Mutations in an antibody Fv against aryl-sulfate sulfotransferase

The target was aryl-sulfate sulfotransferase from Rhodobacterales.

Target sequence: MRPRKRSLILNGHNTSVSLEDLFWEELKNIAKEEELSINQLVAKIDESRNFEKSGLATELREFVLKHHLKKK

Starting Fv, numbered sequentially along each chain: VH: QVQLVQSGAEVKKPGASVKVSCKASGYTFTSGKINWMRQAPGQGLEWMGWISTSTGRTTYADKFQGRVTFTLDTSISTAYMELSRLRSDDTAVYYCARELMVSPFSRLLGIWGQGTLVTVSS VL: DVVMTQSPLSLPVTLGQPASISCRSSQSYLLRNRKLQLHWYLQKPGQSPQLLIYEASNRFSGVPDRFSGSGSGTDFTLKISRVEAEDVGVYYCMQDVLFLYTFGQGTKLEIK

All structures and binding effects described here were computed, and none was measured.

1. Light-chain Arg34Lys, in CDR-L1, left computed binding about the same. Neither side chain made a lasting contact with the target, so exchanging one positive charge for another probably had little to act on. The starting design remained the parent sequence.

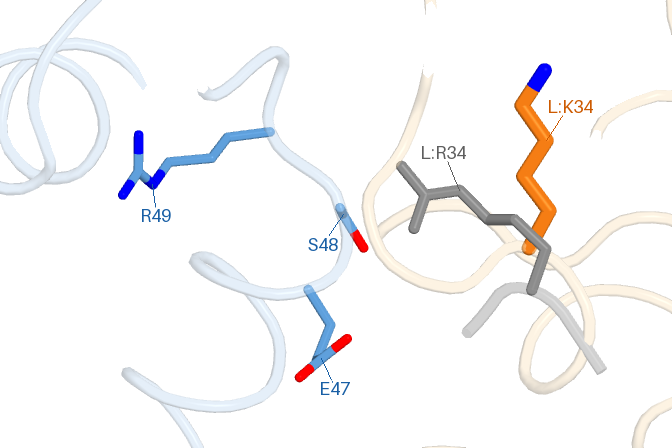
Light-chain Arg34Lys, with the old side chain in gray, the new one in orange, and target Glu47, Ser48 and Arg49 in blue. Dashes in these pictures mark polar contacts in a single prediction; the description keeps to bonds found in a majority of the models.

2. With light-chain Leu31Ser, also in CDR-L1, the modelled interface improved. Leucine had found no steady partner, whereas serine rested against target Ser48. Light-chain Tyr29 and Arg32 also gained hydrogen bonds to the target backbone at Ser48 and Glu47, respectively, suggesting that the smaller, polar residue let the loop settle against the helix. The mutation was carried forward.

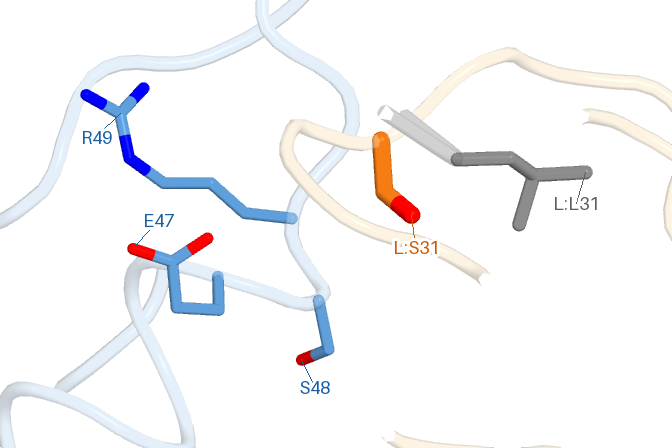
Light-chain Leu31Ser with target Glu47, Ser48 and Arg49.

3. Light-chain Asp96Glu, in CDR-L3, sent computed binding up sharply. Both acids formed a salt bridge with target Lys44, but glutamate's extra methylene may have given it better geometry. Among other adjustments, heavy-chain Phe105 regained packing against target Glu47. This variant became the parent sequence.

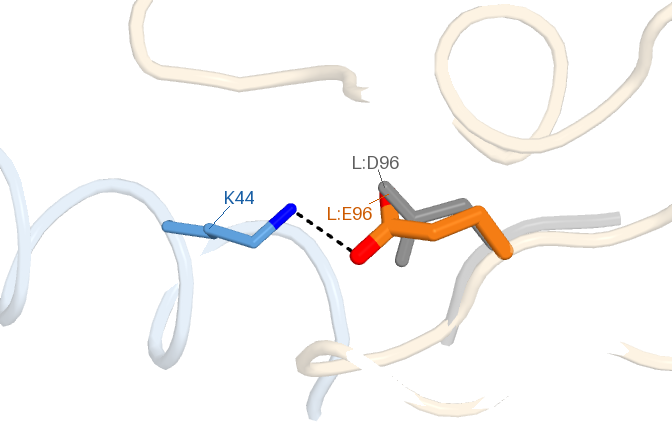
Light-chain Asp96Glu with target Lys44.

4. Heavy-chain Ser54Arg, in CDR-H2, was expected neither to help nor to hurt. Unlike serine, arginine reached the target, hydrogen bonding to the backbone of Lys32 and Glu33. The loss of a hydrogen bond between heavy-chain Ser31 and target Glu35 may have offset that gain. The parent sequence stayed as it was.

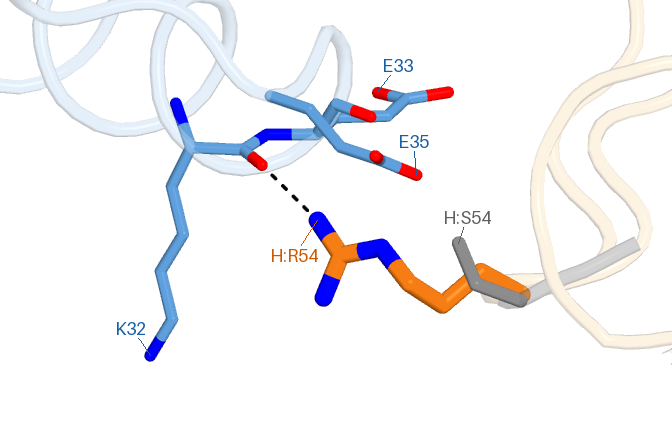
Heavy-chain Ser54Arg with target Lys32, Glu33 and Glu35.

5. After light-chain Ser31Thr, computed binding was essentially unchanged. Threonine lay against target Ser48 just as serine had, so its added methyl group seemed to be accommodated without benefit. Serine was retained.

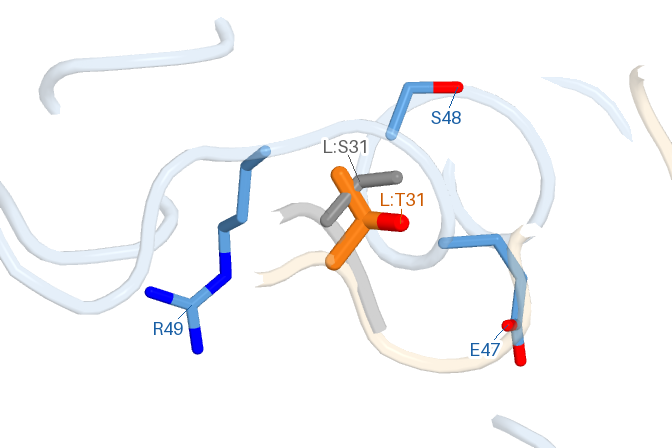
Light-chain Ser31Thr with target Glu47, Ser48 and Arg49.

6. Light-chain Phe99His, in CDR-L3, was expected to give a far weaker binder. Phenylalanine had nestled among target Glu34, Leu41, Lys44 and Phe63. The variant could not be placed reliably on the target, so its contacts were unknown, but a smaller, more polar ring plausibly suited this partly hydrophobic patch poorly. It was discarded.

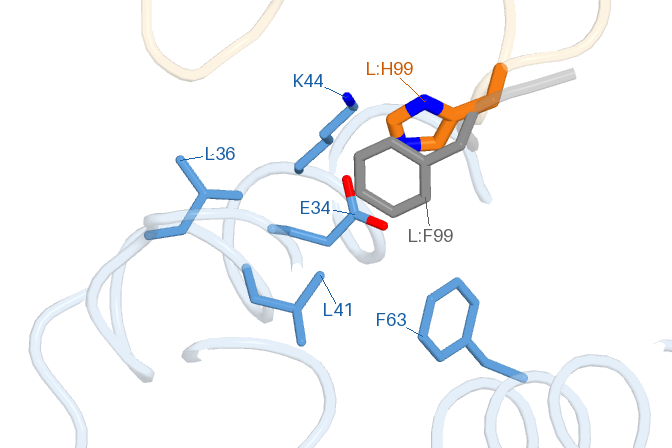
Light-chain Phe99His with target Glu34, Leu36, Leu41, Lys44 and Phe63.

7. In CDR-H3, heavy-chain Pro104Tyr made no clear difference to computed binding. Tyrosine kept proline's contact with target Gln40 and extended to Ala43, while heavy-chain Met101 came away from target Leu36. One packing contact appeared to have been traded for another, and proline stayed.

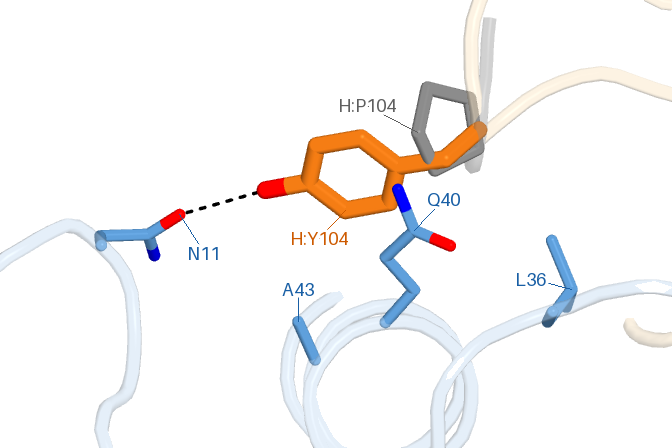
Heavy-chain Pro104Tyr with target Asn11, Leu36, Gln40 and Ala43.

8. Heavy-chain Phe105Ser, one position along, left computed binding level. The ring's packing against target Ala43, Lys44 and Glu47 disappeared, but the backbone hydrogen bond to Lys44 survived. New hydrogen bonds from heavy-chain Ser52 to target Glu33 and from light-chain Ser31 to the backbone of target Glu47 may have compensated. The mutation was not kept.

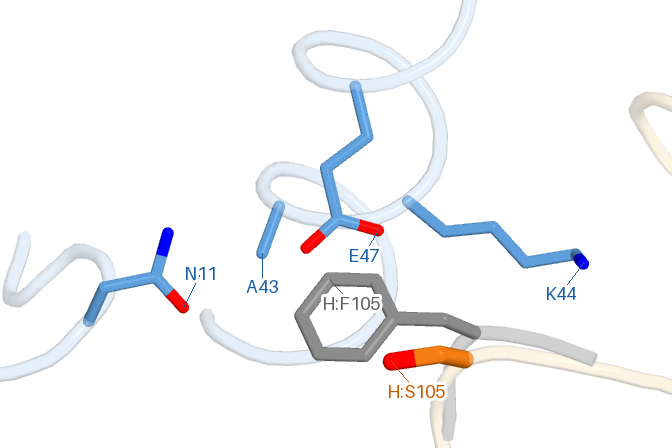
Heavy-chain Phe105Ser with target Asn11, Ala43, Lys44 and Glu47.

9. This trial combined heavy-chain Thr55Val, in CDR-H2, with light-chain Glu96Arg and Phe99Leu, and computed binding went down steeply. No trustworthy arrangement of the complex emerged. Valine lacked the hydroxyl for threonine's hydrogen bond to target Glu33, arginine reversed the charge facing target Lys44, and leucine removed the aromatic ring beside target Leu41 and Phe63. Any of these could have contributed, and none was carried forward.

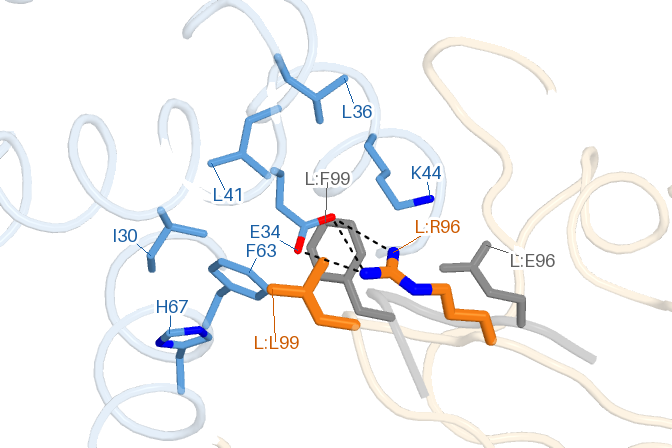
Light-chain Phe99Leu and Glu96Arg with target residues including Glu34, Leu41, Lys44 and Phe63.

10. When heavy-chain Arg57Lys, in CDR-H2, accompanied light-chain Arg32Tyr and Asn33Tyr, in CDR-L1, the modelled interface deteriorated. Lysine preserved the salt bridge to target Glu33, and light-chain Tyr33 engaged target Asn11 and Glu47. Light-chain Tyr32, however, lost everything arginine had provided, including a salt bridge to target Asp46 and packing against Glu47 and Phe51. That loss was a plausible cause, though not an isolated one, and the parent sequence stood.

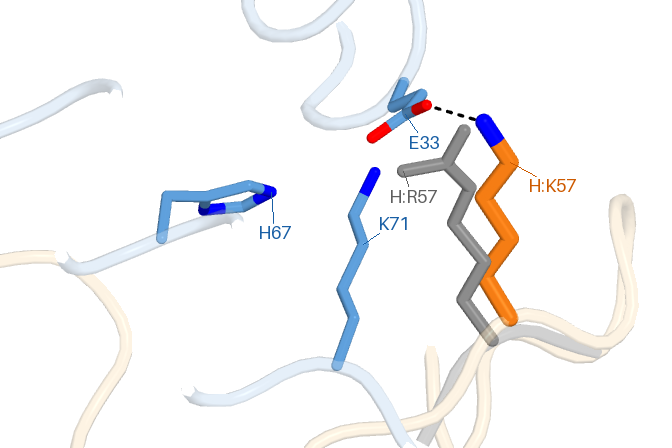
Heavy-chain Arg57Lys with target Glu33, His67 and Lys71.

11. Heavy-chain Ser52Ile and Ser54Arg, in CDR-H2, came with heavy-chain Gly110Asp, in CDR-H3, and computed binding went up. Isoleucine packed against target Glu33, which serine had only grazed, while heavy-chain Thr55 let go of it. The new arginine merely brushed the target, and the aspartate made no steady contact. Elsewhere, heavy-chain Gly32 gained a backbone hydrogen bond to target Glu35, and heavy-chain Pro104 met target Leu36. The loops may have seated better, but no single mutation could be credited. All three entered the parent sequence.

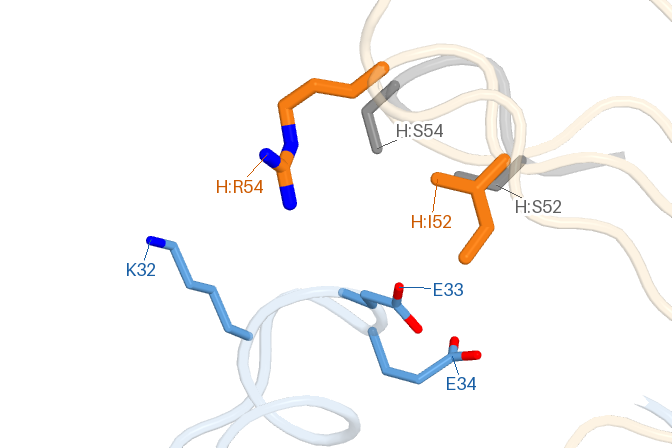
Heavy-chain Ser54Arg and Ser52Ile with target Lys32, Glu33 and Glu34.

12. Light-chain Glu96Tyr was expected to hurt badly. The salt bridge to target Lys44 became a hydrogen bond, and contacts from heavy-chain Met101 to target Leu36 and from light-chain Gln37 to target Ser48 were lost. A bulky neutral side chain was apparently a poor substitute for a carboxylate opposite this lysine, so glutamate stayed.

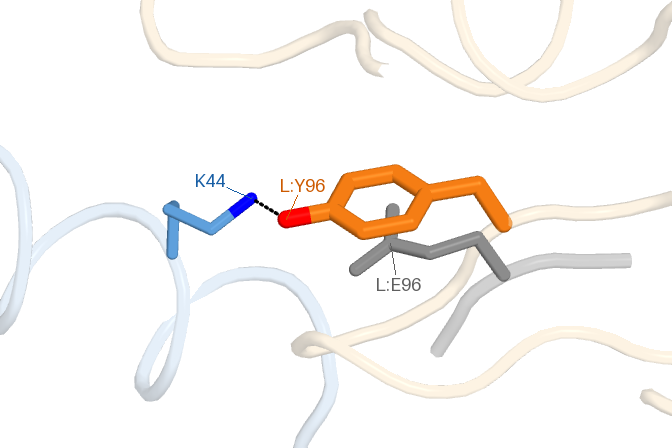
Light-chain Glu96Tyr with target Lys44.

13. The variant carrying heavy-chain Arg57Tyr with light-chain Arg32Glu and Asn33Tyr was expected to be a much weaker binder. The Fv sat differently on the target. Heavy-chain Tyr57 lay against target Asn11 and Gly12 instead of arginine's partner Glu33. Both new light-chain residues met target His67, with the glutamate close to the like charge of target Glu34. With the whole arrangement shifted, individual effects could not be separated, and the set was dropped.

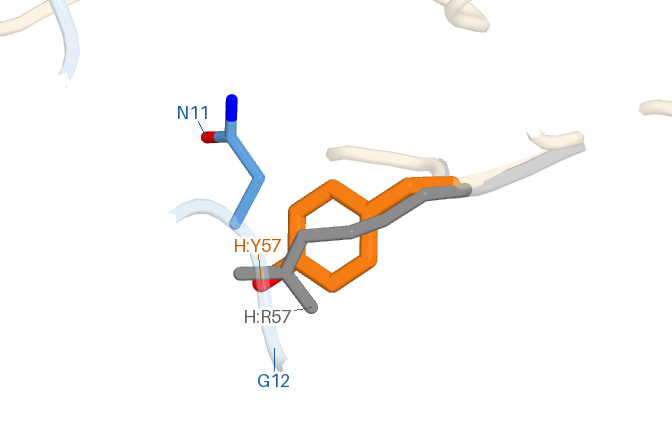
Heavy-chain Arg57Tyr with target Asn11 and Gly12, the old binder superimposed on the variant's pose.

14. With heavy-chain Ser106Tyr, in CDR-H3, computed binding held steady. Both residues only skimmed target Lys44, so the larger ring appeared to find no useful surface to cover. The parent sequence was unchanged.

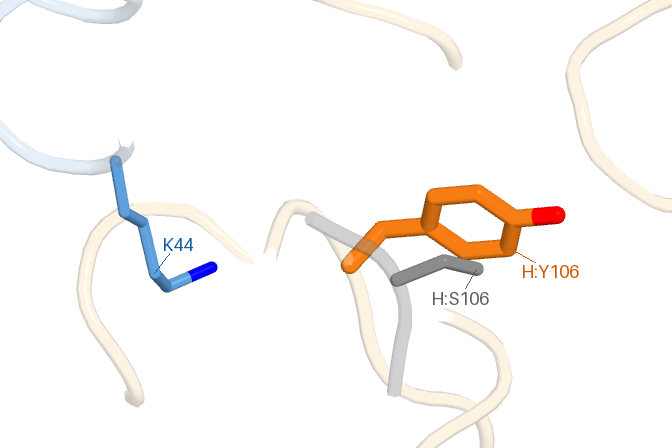
Heavy-chain Ser106Tyr with target Lys44.

15. Heavy-chain Arg54Ser was tried with light-chain Ser31Gly and Phe99Tyr, and the modelled interface deteriorated markedly. The arginine had only marginal contacts to lose, but glycine gave up serine's hydrogen bonds to target Glu47. Tyrosine kept most of phenylalanine's packing, except against target Leu36, while bringing a hydroxyl to a hydrophobic patch. Either light-chain mutation could have been costly, although neither was tested alone. None of the three was kept.

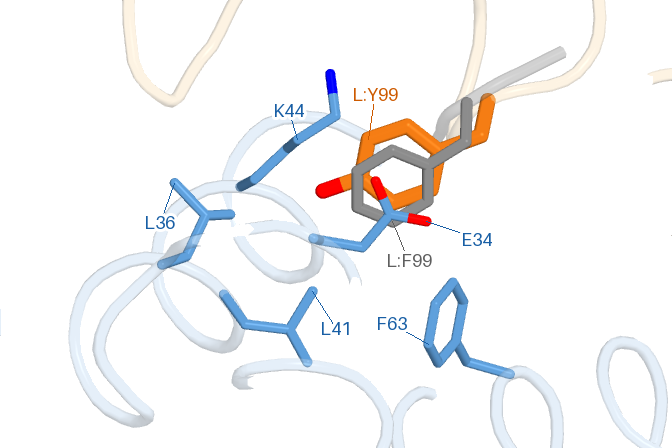
Light-chain Phe99Tyr with target Glu34, Leu36, Leu41, Lys44 and Phe63.

16. Together, heavy-chain Arg57Gln and Arg107Asn and light-chain Ser31Lys drove computed binding far down. Glutamine lost the salt bridge to target Glu33, and asparagine, in CDR-H3, lost both the salt bridge to target Glu34 and the hydrogen bond to its backbone. Lysine exchanged serine's hydrogen bonds to target Glu47 for a glancing contact with Phe51. Releasing these acidic residues together probably explained the decline, and the variant was set aside.

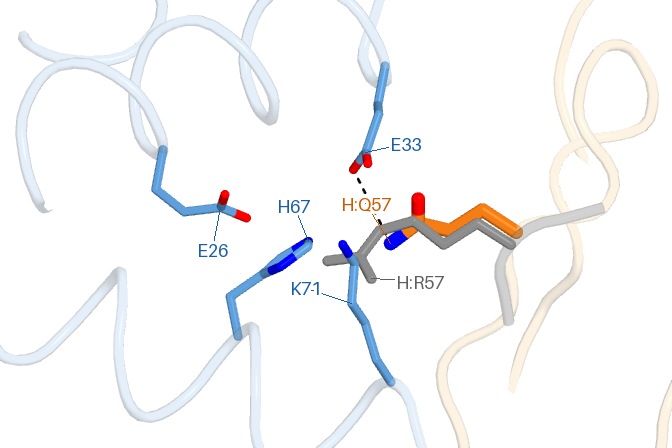
Heavy-chain Arg57Gln with target Glu26, Glu33, His67 and Lys71.

17. Heavy-chain Lys33Arg, in CDR-H1, combined with light-chain Ser31Pro and Leu100Phe, was expected to hurt greatly. Arginine maintained the salt bridge to target Glu34. Phenylalanine, in CDR-L3, packed more fully against target Lys70 than leucine had, although heavy-chain Thr59 lost its contact there. Proline, having neither a hydroxyl nor an amide hydrogen, forfeited the hydrogen bonds to target Glu47, a possible but unproven cause. The parent sequence was retained.

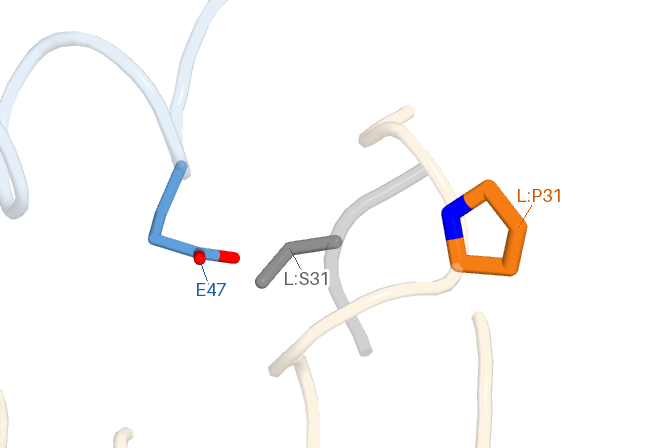
Light-chain Ser31Pro with target Glu47.

18. On its own, heavy-chain Arg57Tyr left computed binding about where it was. Tyrosine still packed against target Glu33 and Lys71. It lost the salt bridge to Glu33 and the hydrogen bond to target His67, perhaps balanced by removing a positive charge beside Lys71. The decline in trial 13 therefore probably involved the light-chain mutations, alone or in combination with this one. Arginine stayed.

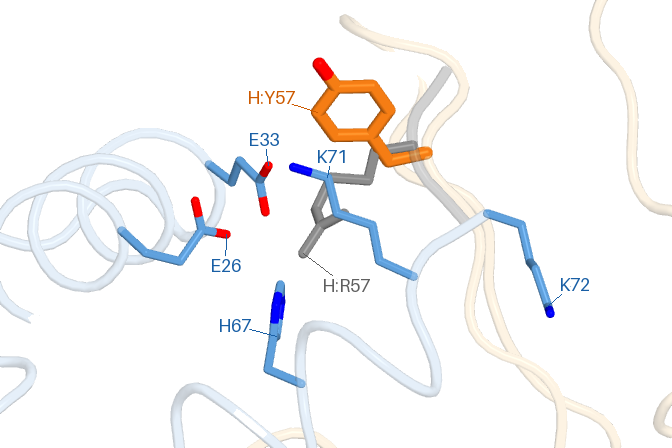
Heavy-chain Arg57Tyr with target Glu26, Glu33, His67, Lys71 and Lys72.

The best design overall came from trial 11 and was expected to be a far stronger binder than the start. It carried light-chain Leu31Ser and Asp96Glu, with heavy-chain Ser52Ile, Ser54Arg and Gly110Asp.

Final sequence: VH: QVQLVQSGAEVKKPGASVKVSCKASGYTFTSGKINWMRQAPGQGLEWMGWIITRTGRTTYADKFQGRVTFTLDTSISTAYMELSRLRSDDTAVYYCARELMVSPFSRLLDIWGQGTLVTVSS VL: DVVMTQSPLSLPVTLGQPASISCRSSQSYLSRNRKLQLHWYLQKPGQSPQLLIYEASNRFSGVPDRFSGSGSGTDFTLKISRVEAEDVGVYYCMQEVLFLYTFGQGTKLEIK

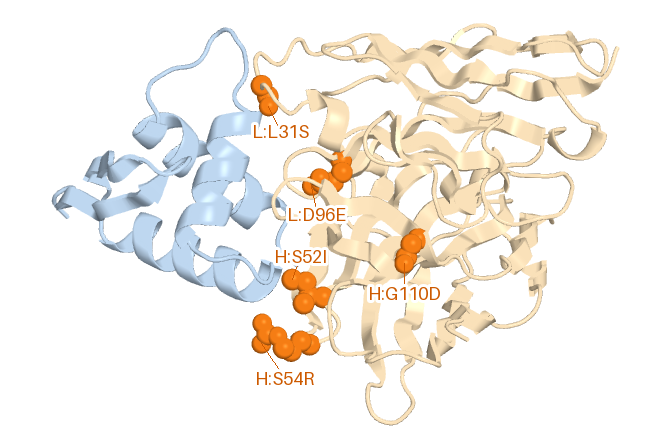
The final complex, with the target in pale blue, the binder in pale orange, and side chains that differ from the start as orange spheres.

Against this target, the predictions most clearly favored two features of CDR-L3. One was an acid at light-chain 96 facing target Lys44, with glutamate well ahead of aspartate. The other was phenylalanine at light-chain 99, covering target Leu36, Leu41 and Phe63, beside light-chain Leu98 on target Ile45 and Phe63. They also favored a small hydroxyl-bearing residue, serine or threonine, at light-chain 31 next to target Glu47 and Ser48.

In the favored design, heavy-chain Lys33 and Arg107 supplied positive charges for target Glu34, and heavy-chain Asp62 paired with target Lys70, although none was varied alone. Heavy-chain Ile52, against target Glu33, was favored as a set with heavy-chain Arg54 and Asp110. Heavy-chain positions 57, 104, 105 and 106 each tolerated a very different side chain, and extra bulk brought no predicted gain.

The predictions argued against tyrosine at light-chain 96 and histidine at light-chain 99. Less directly, since the evidence came from combined mutations, they disfavored arginine at light-chain 96, leucine or tyrosine at light-chain 99, glycine, lysine or proline at light-chain 31, replacing light-chain Arg32 and Asn33 together, and removing the charge of heavy-chain Arg107.